The target is the PTS system mannose/fructose/N-acetylgalactosamine-transporter subunit IIB from Bacillota.

Target sequence: MIRMDDRLLHGQVAYAWKADLGYNAVVIASDEASKDDVKKAALKMCCPSDVRLAIRTVEDALKLLKNPKLESLRVLVVMDNTKDLLKLCKQLDEKPRINLGGMTRRENTTELIKAVNATKEDIENLDNVLNLGFSIECRQVPSDRPVAYEKIRK

Starting minibinder sequence: NSSSGEEASEEEILRRVRRVLRRLWRLVRYAPGGRSRYEKAKRRFLRMFRRRWRRGDPEARTIDSAIRLLLRVFRRVAESEGARDIDN

Here is the predicted structure of the unmutated complex.
């Protein structure tokens, strides 16, 4: 699964999804976050102690995800923007489910569903991801009913 | 001789360090165990920074080097108490 959450690994959500998915590894794929040493240090402090963490550029994340070493791990990929998501999806061999978990209100955003606020650019990027053949669901926490993105886009 | 950073006053360096510490706090304070790890790393950094400053260590004399030390201490505390890199 690939999760879109612009706060990446905030504690309450990360706990609920860990219990539900049973992941033991997280790959944060973000060109911007990979360059931000303060954010990287914070993410390492936020990560549960029994979870392995990698923070990489999109390109390096793609290389890591193809590594056979990860076949023994249950990997959650987390991304913080739709531009990087589309960039990753264009080069993935597999088409895992995409979860829109958290996109905060920003300038020129429209609320698609609770906790998912998208700009026009975000919608264009997500539509392109759909056109690549990916399944996209909106679901903030595991207890929410999933809502297909194509049902709520505007 | 320094090749990249300008030396700065202790006050100037600590002002920037406090700014980075506030950002780290805001990012980690709601994570389980994050407050404890943050406080441990903050105390360890301040102790190391003050020791190096008194000794005239070049790594304590520029904003860039002080921030690198701060983040190195934070990473070490995080790694010793929890999260391991996938590649390790």
């Amino acid at each position: 699964m690939i999760r879109m959450d612009d706060r990446l690994l905030h504690g309450q959500v990360a706990y609920a999804w860990k219990a539900d998915l049973g992941y033991n590894a997280v790959v944060i794929a973000s060109d911007e976050a990979s360059k931000d040493d303060v954010k990287k240090a914070a993410l390492k402090m936020c990560c549960p102690s029994d979870v392995r963490l990698a923070i990489r550029t999109v390109e390096d994340a793609l290389k890591l995800l193809k590594n056979p070493k990860l076949e023994s791990l249950r990997v959650l990929v987390v991304m913080d923007n739709t531009k990087d998501l589309l960039k990753l999806c264009k080069q993935l061999d597999e088409k895992p489910r995409i979860n829109l978990g958290g996109m905060t209100r920003r300038e020129n955003t429209t609320e698609l569903i609770k906790a998912v606020n998208a700009t026009k650019e975000d919608i264009e990027n997500l539509d392109n991801v759909l056109n690549l053949g990916f399944s996209i669901e909106c679901r903030q926490v595991p207890s929410d009913r999933p809502v297909a993105y194509e049902k709520i886009r505007k | 001789n320094s090749s990249s950073g300008e030396e700065a006053s202790e006050e100037e360096i600590l002002r920037r360090v406090r700014r980075v510490l506030r950002r780290l706090w805001r990012l980690v304070r709601y994570a389980p165990g994050g407050r404890s790890r943050y406080e441990k790393a903050k105390r360890r950094f301040l102790r190391m920074f003050r020791r190096r400053w008194r000794r005239g260590d070049p790594e304590a004399r520029t904003i860039d080097s002080a921030i690198r030390l701060l983040l190195r201490v934070f990473r070490r505390v995080a790694e010793s108490e929890g999260a391991r890199d996938i590649d390790n």

All structures and outcomes described here are computed predictions, not measurements.

If V28F is applied to the binder, predicted binding falls sharply. V28, in the first helix, rests against the target's A42, M45 and C46, whereas the F28 candidate cannot be placed with confidence. The site probably lacks room for an aromatic ring.

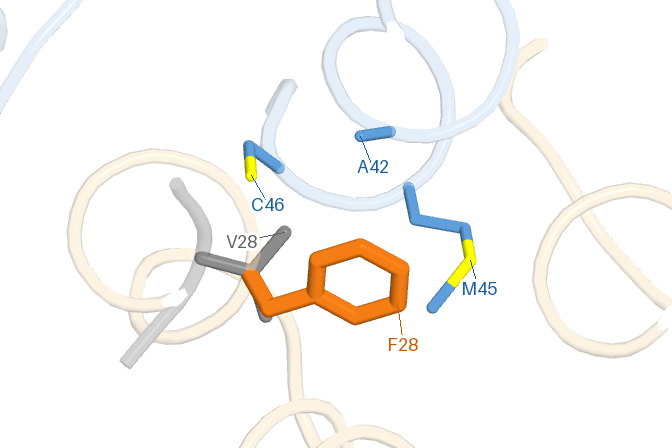
V28F beside target A42, M45 and C46, with the old side chain gray, the new one orange and target residues blue. The close-ups each come from a single predicted structure, whose polar contacts are dashed; the description keeps to bonds found in a majority of the models.

The binder with L27W/A41T is expected to bind far less avidly than the incumbent, still the starting design. Binder L27 lies against target A42, and binder A41, in the second helix, only grazes target M45. No reliable complex emerges. Tryptophan may crowd the helix contact, but the two changes are not separated.

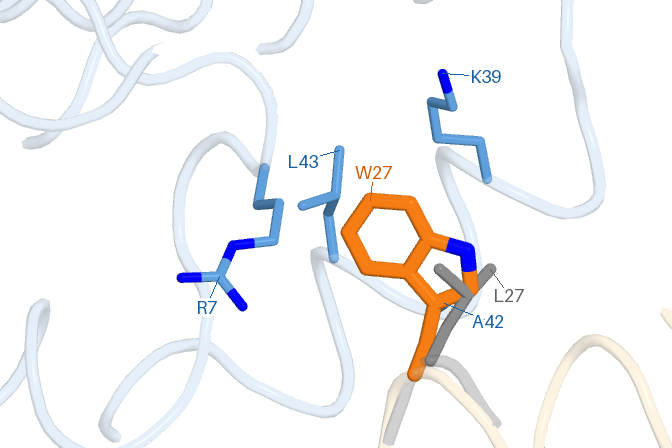
L27W with target R7, K39, A42 and L43.

R23L on the binder: predicted binding is far below the incumbent's. R23 forms a salt bridge with target D36 and leans on V38, although it also lies near the like-charged K39. With leucine, the binding mode becomes uncertain, suggesting that the salt bridge is worth more than the nearby repulsion costs.

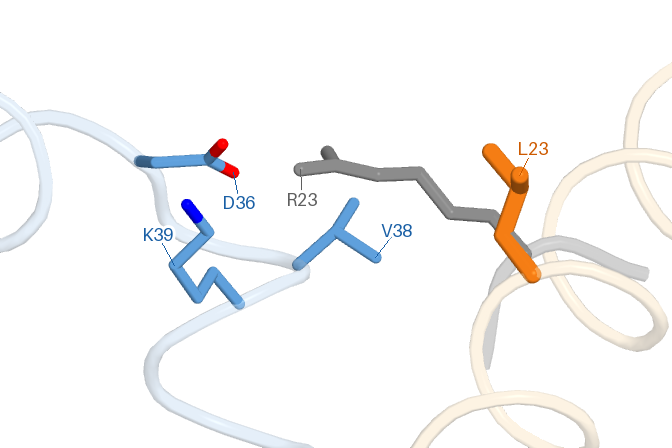
R23L with target D36, V38 and K39.

The affinity prediction for Y38R is a large decline from the incumbent. Binder Y38, in the second helix, makes only marginal contact with target M45, yet its replacement leaves no dependable pose. The contacts do not explain a loss this large.

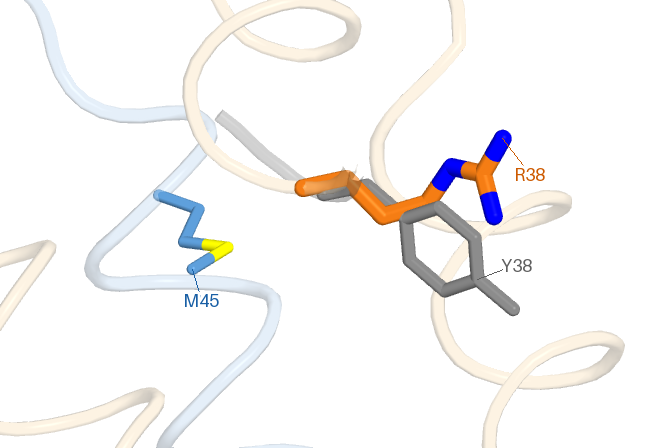
Y38R with target M45.

If R37V is introduced, modelled binding drops steeply. Binder R37, also in the second helix, lies along target M45 and hydrogen-bonds to its backbone. Valine is short, cannot donate a side-chain hydrogen bond and suits helices less well. Any of these could account for the lack of a well-defined complex.

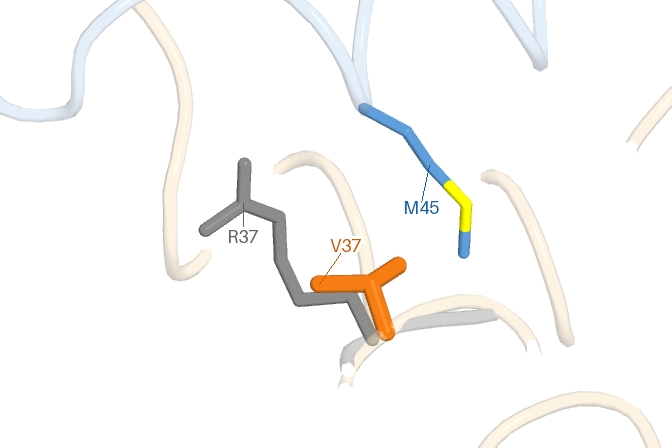
R37V near target M45, with the candidate laid onto the earlier design's pose.

The binder with L71R is predicted to bind less avidly than the incumbent. L71, in the third helix, contacts target D37 and V38. Arginine keeps only the V38 contact and forms no salt bridge with D37. A new backbone hydrogen bond between binder A83 and target K44 does not compensate, so nonpolar packing appears more useful than charge at position 71.

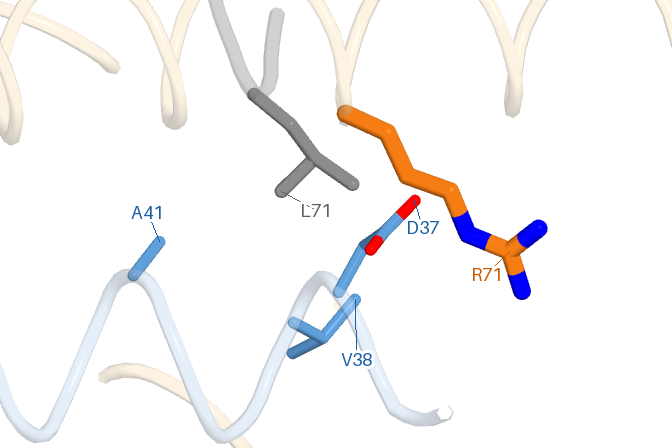
L71R with target D37, V38 and A41.

R37M on the binder: computed binding is down relative to the incumbent. Methionine preserves the packing against target M45 but loses the hydrogen bond to its backbone. The loss is milder than with valine, which suggests that both arginine's length and its polar tip contribute.

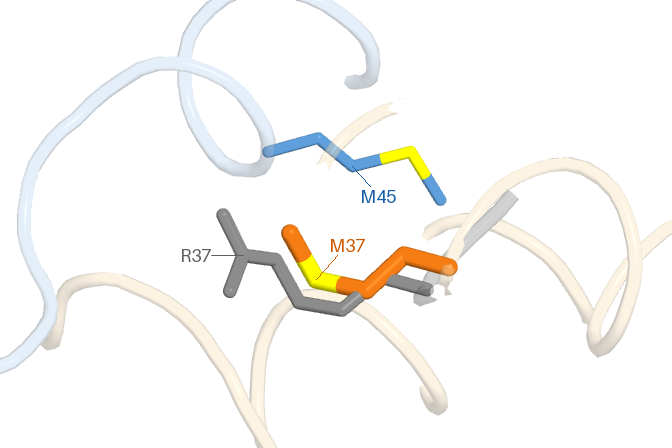
R37M with target M45.

For V28A, the predicted affinity shows a large decline. Alanine loses target A42 and only brushes M45 and C46, while binder L24 picks up a contact with target A41. Since both a smaller and a larger side chain fare badly, position 28 seems to require a close fit in size.

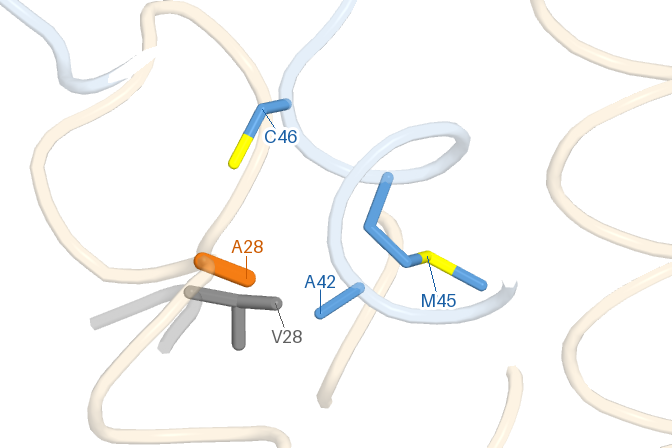
V28A with target A42, M45 and C46.

If I86L is applied, predicted binding stays about level, and the incumbent is retained. I86, in the binder's C-terminal tail, forms a backbone hydrogen bond with target L53 and nestles among A25, R52, L53, A54, L64 and L70. Leucine keeps that bond and the packing on R52, A54 and L64, which appears to be enough.

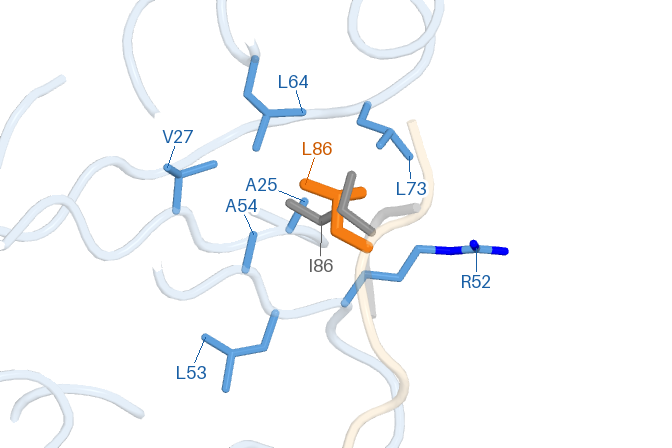
I86L with target A25, V27, R52, L53, A54, L64 and L73.

The binder with L71Q/V77P is expected to bind far more weakly than the incumbent. Both changes fall in the third helix, where L71 meets target D37 and V38, and V77 meets target M45. The resulting pose is unreliable. Glutamine makes a nonpolar contact site polar and proline tends to break helices, so either could be responsible.

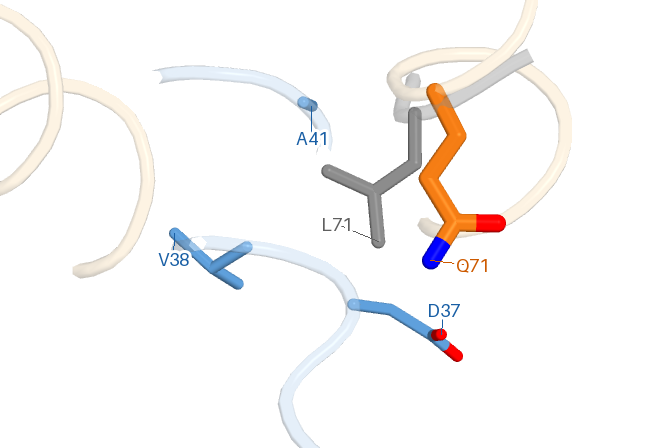
L71Q near target D37, V38 and A41, with the candidate laid onto the earlier design's pose.

D87F on the binder: predicted binding is essentially flat, and the change is not kept. This tail position trades a salt bridge with target R56 for packing against L64, N67, K69 and L70, while binder I86 loses its contact with L64. The gains and losses seem to cancel.

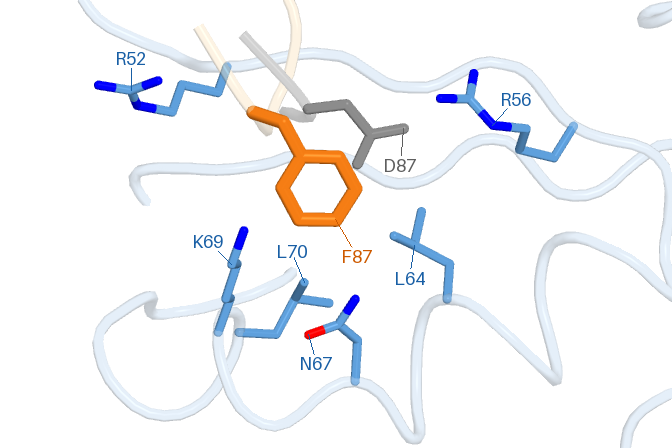
D87F with target R52, R56, L64, N67, K69 and L70.

The affinity forecast for V20W is a steep decline from the incumbent. V20, in the first helix, sits against target V38, and with tryptophan no convincing arrangement is found. The large ring plausibly keeps the helix from settling onto the target.

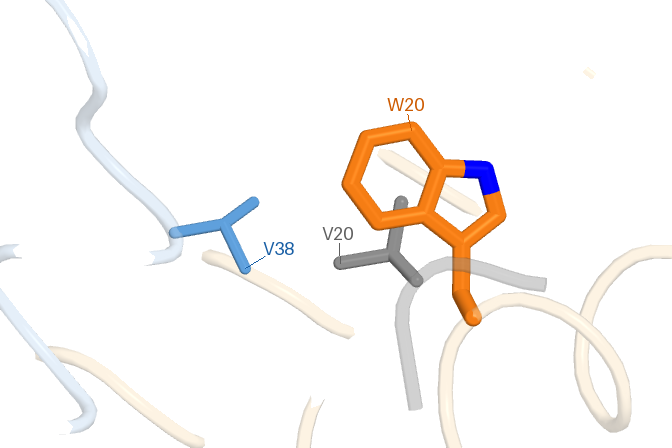
V20W with target V38.

If P32G/R84S is applied, modelled binding hardly moves, and the incumbent stands. Glycine gives up the contact that P32, in the loop after the first helix, makes with target Y15. Serine removes a positive charge near target R52 and preserves the backbone hydrogen bond to L53. Elsewhere, binder L27 gains packing on target K39, binder R23 is no longer near K39, and binder I86 loses target L64. Either both original side chains are dispensable or the effects offset each other.

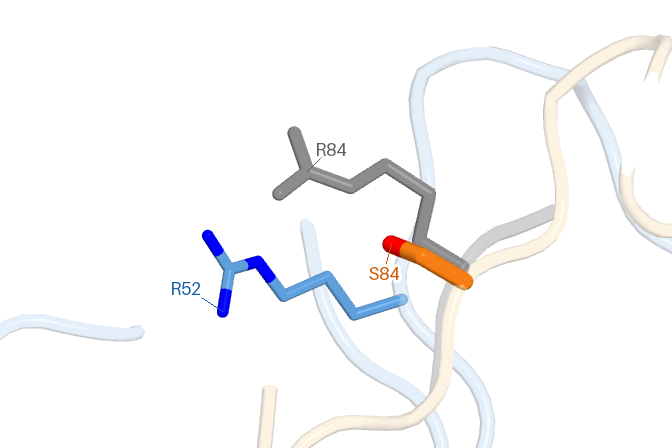
R84S with target R52.

The binder with R23Q/L24E is predicted to bind much less avidly than the incumbent. Glutamine cannot replace R23's salt bridge to target D36, and glutamate puts a charge where L24 covers the nonpolar target residues V38 and A42. No trustworthy pose results, and the loss cannot be assigned to one change.

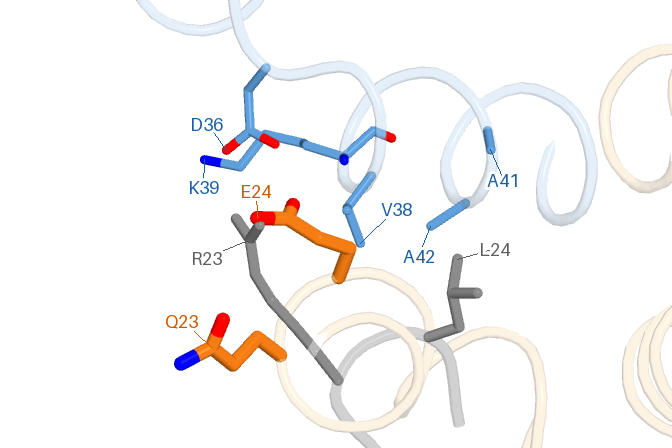
R23Q/L24E near target D36, V38, K39, A41 and A42, with the candidate laid onto the earlier design's pose.

A83V on the binder: predicted binding is up, and this candidate becomes the incumbent. A83, in the tail, only skims target K44, C47, S49 and V51, whereas valine packs against C47. Binder R37 gains hydrogen bonds to target S49 and the C47 backbone, and the backbone of binder E81 also bonds to S49. Binder R23 no longer lies near target K39. The modest added bulk appears to seat the binder more firmly against the target loop spanning C47 to V51.

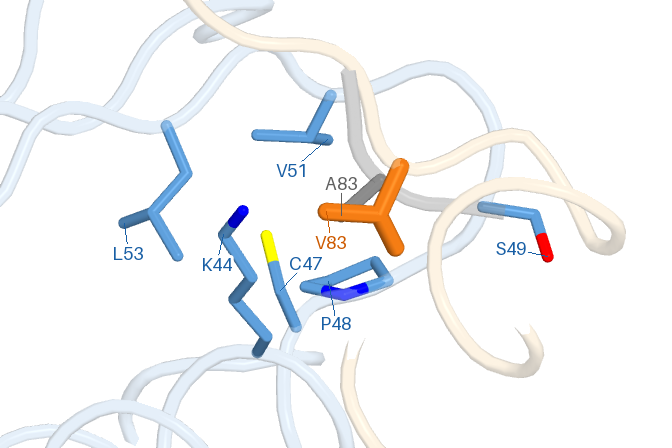
A83V with target K44, C47, P48, S49, V51 and L53.

The affinity prediction for I13V/D87L is an improvement over the A83V incumbent, and both changes are carried forward. Binder position 13, in the first helix, has no lasting target contact before or after. L87 exchanges the salt bridge with target R56 for packing on L64 and K69, and binder I86 gains target L70 while losing side-chain packing on L53. The salt bridge from binder E79 to target K44 and the backbone bond from binder G82 to target D50 also disappear. D87L is the likelier contributor, but it is not tested alone, and the earlier D87F result shows that hydrophobic packing here does not guarantee a gain.

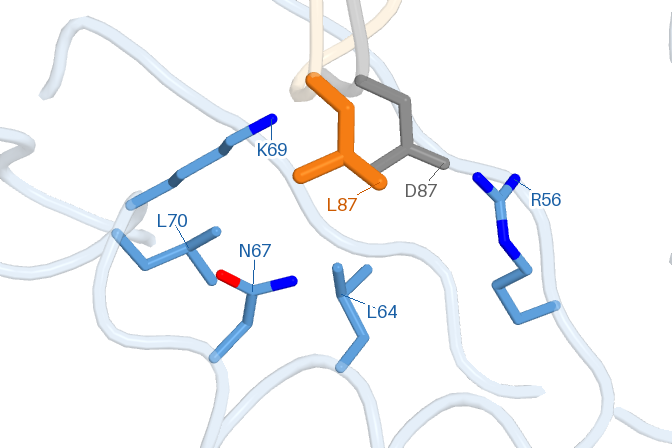
D87L with target R56, L64, N67, K69 and L70.

If G82R is added to this incumbent, predicted binding falls sharply. G82, at the start of the tail, makes scant contact with target D50. Arginine packs against target C47 and L53 and hydrogen-bonds to the V51 backbone, and binder V77 gains contact with target M45. However, binder R37 loses its bond to the C47 backbone. The new contacts do not account for the drop; the tail may need glycine's small size or flexibility at this point.

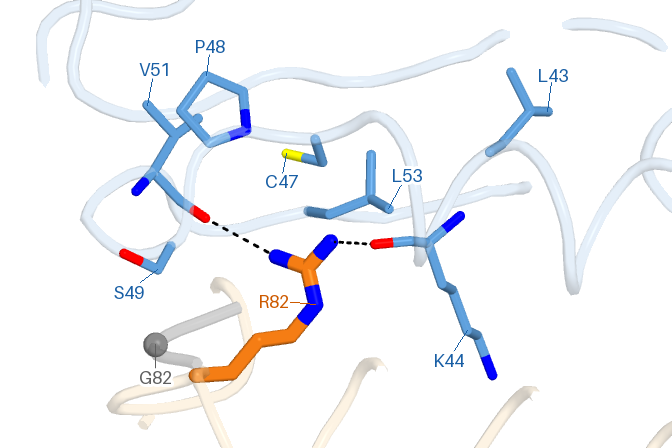
G82R with target L43, K44, C47, P48, S49, V51 and L53.

The binder with D85W/I86K is expected to bind far less avidly than the incumbent. W85 replaces the salt bridge to target R56 with packing on R52. K86 makes no sustained contact, giving up isoleucine's backbone bond to target L53 and its packing on A25, R52, A54, L64, L70 and L73. Binder R84 also loses its bond to L53 and leaves the vicinity of R52, and binder R37 loses the C47 backbone. New contacts from binder V77 to target M45 and from the V83 backbone to target S49 do not make up for this. A charge at the largely hydrophobic site probably dislodges the tail, although D85W may share responsibility.

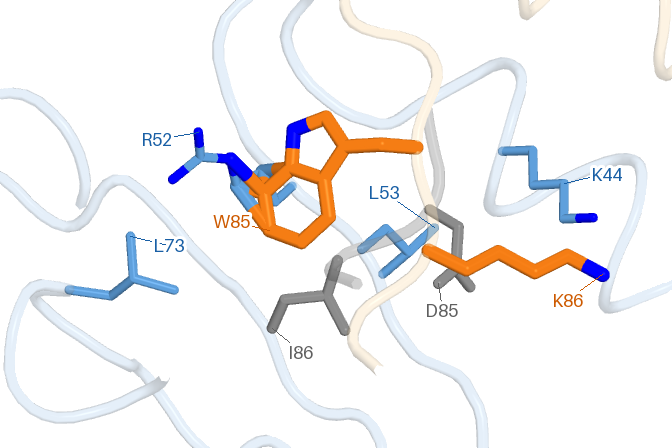
D85W/I86K near target K44, R52, L53 and L73, with the old binder laid onto the new pose.

The best design overall carries I13V/A83V/D87L. It is predicted to bind far better than the starting design, and its interface is modelled with confidence.

Final sequence: NSSSGEEASEEEVLRRVRRVLRRLWRLVRYAPGGRSRYEKAKRRFLRMFRRRWRRGDPEARTIDSAIRLLLRVFRRVAESEGVRDILN

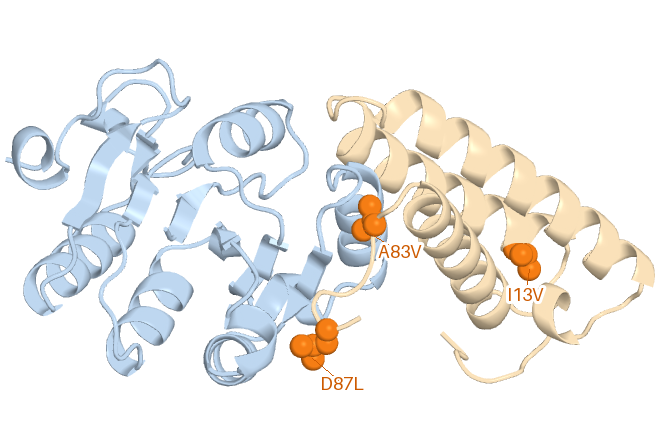
The final complex, with the target pale blue, the binder pale orange and side chains that differ from the start as orange spheres.

The predictions favor a binder that covers the target helix from D37 to C46 with closely fitting aliphatic side chains: valine at binder positions 20 and 28, and leucine at 24, 27 and 71. They favor arginine at 23 to pair with target D36, arginine at 37 to hydrogen-bond with M45, C47 and S49, and retention of Y38. In the tail, they favor glycine at 82, valine at 83 against target C47, backbone pairing with L53, and isoleucine or leucine at 86 against A54 and L64. Leucine at 87 is supported only together with I13V. They disfavor large aromatics on the first helix's contact face, a smaller residue at 28 and arginine at 71 or 82. On the evidence of paired changes alone, charges at 24 or 86 and proline in the third helix are also best avoided.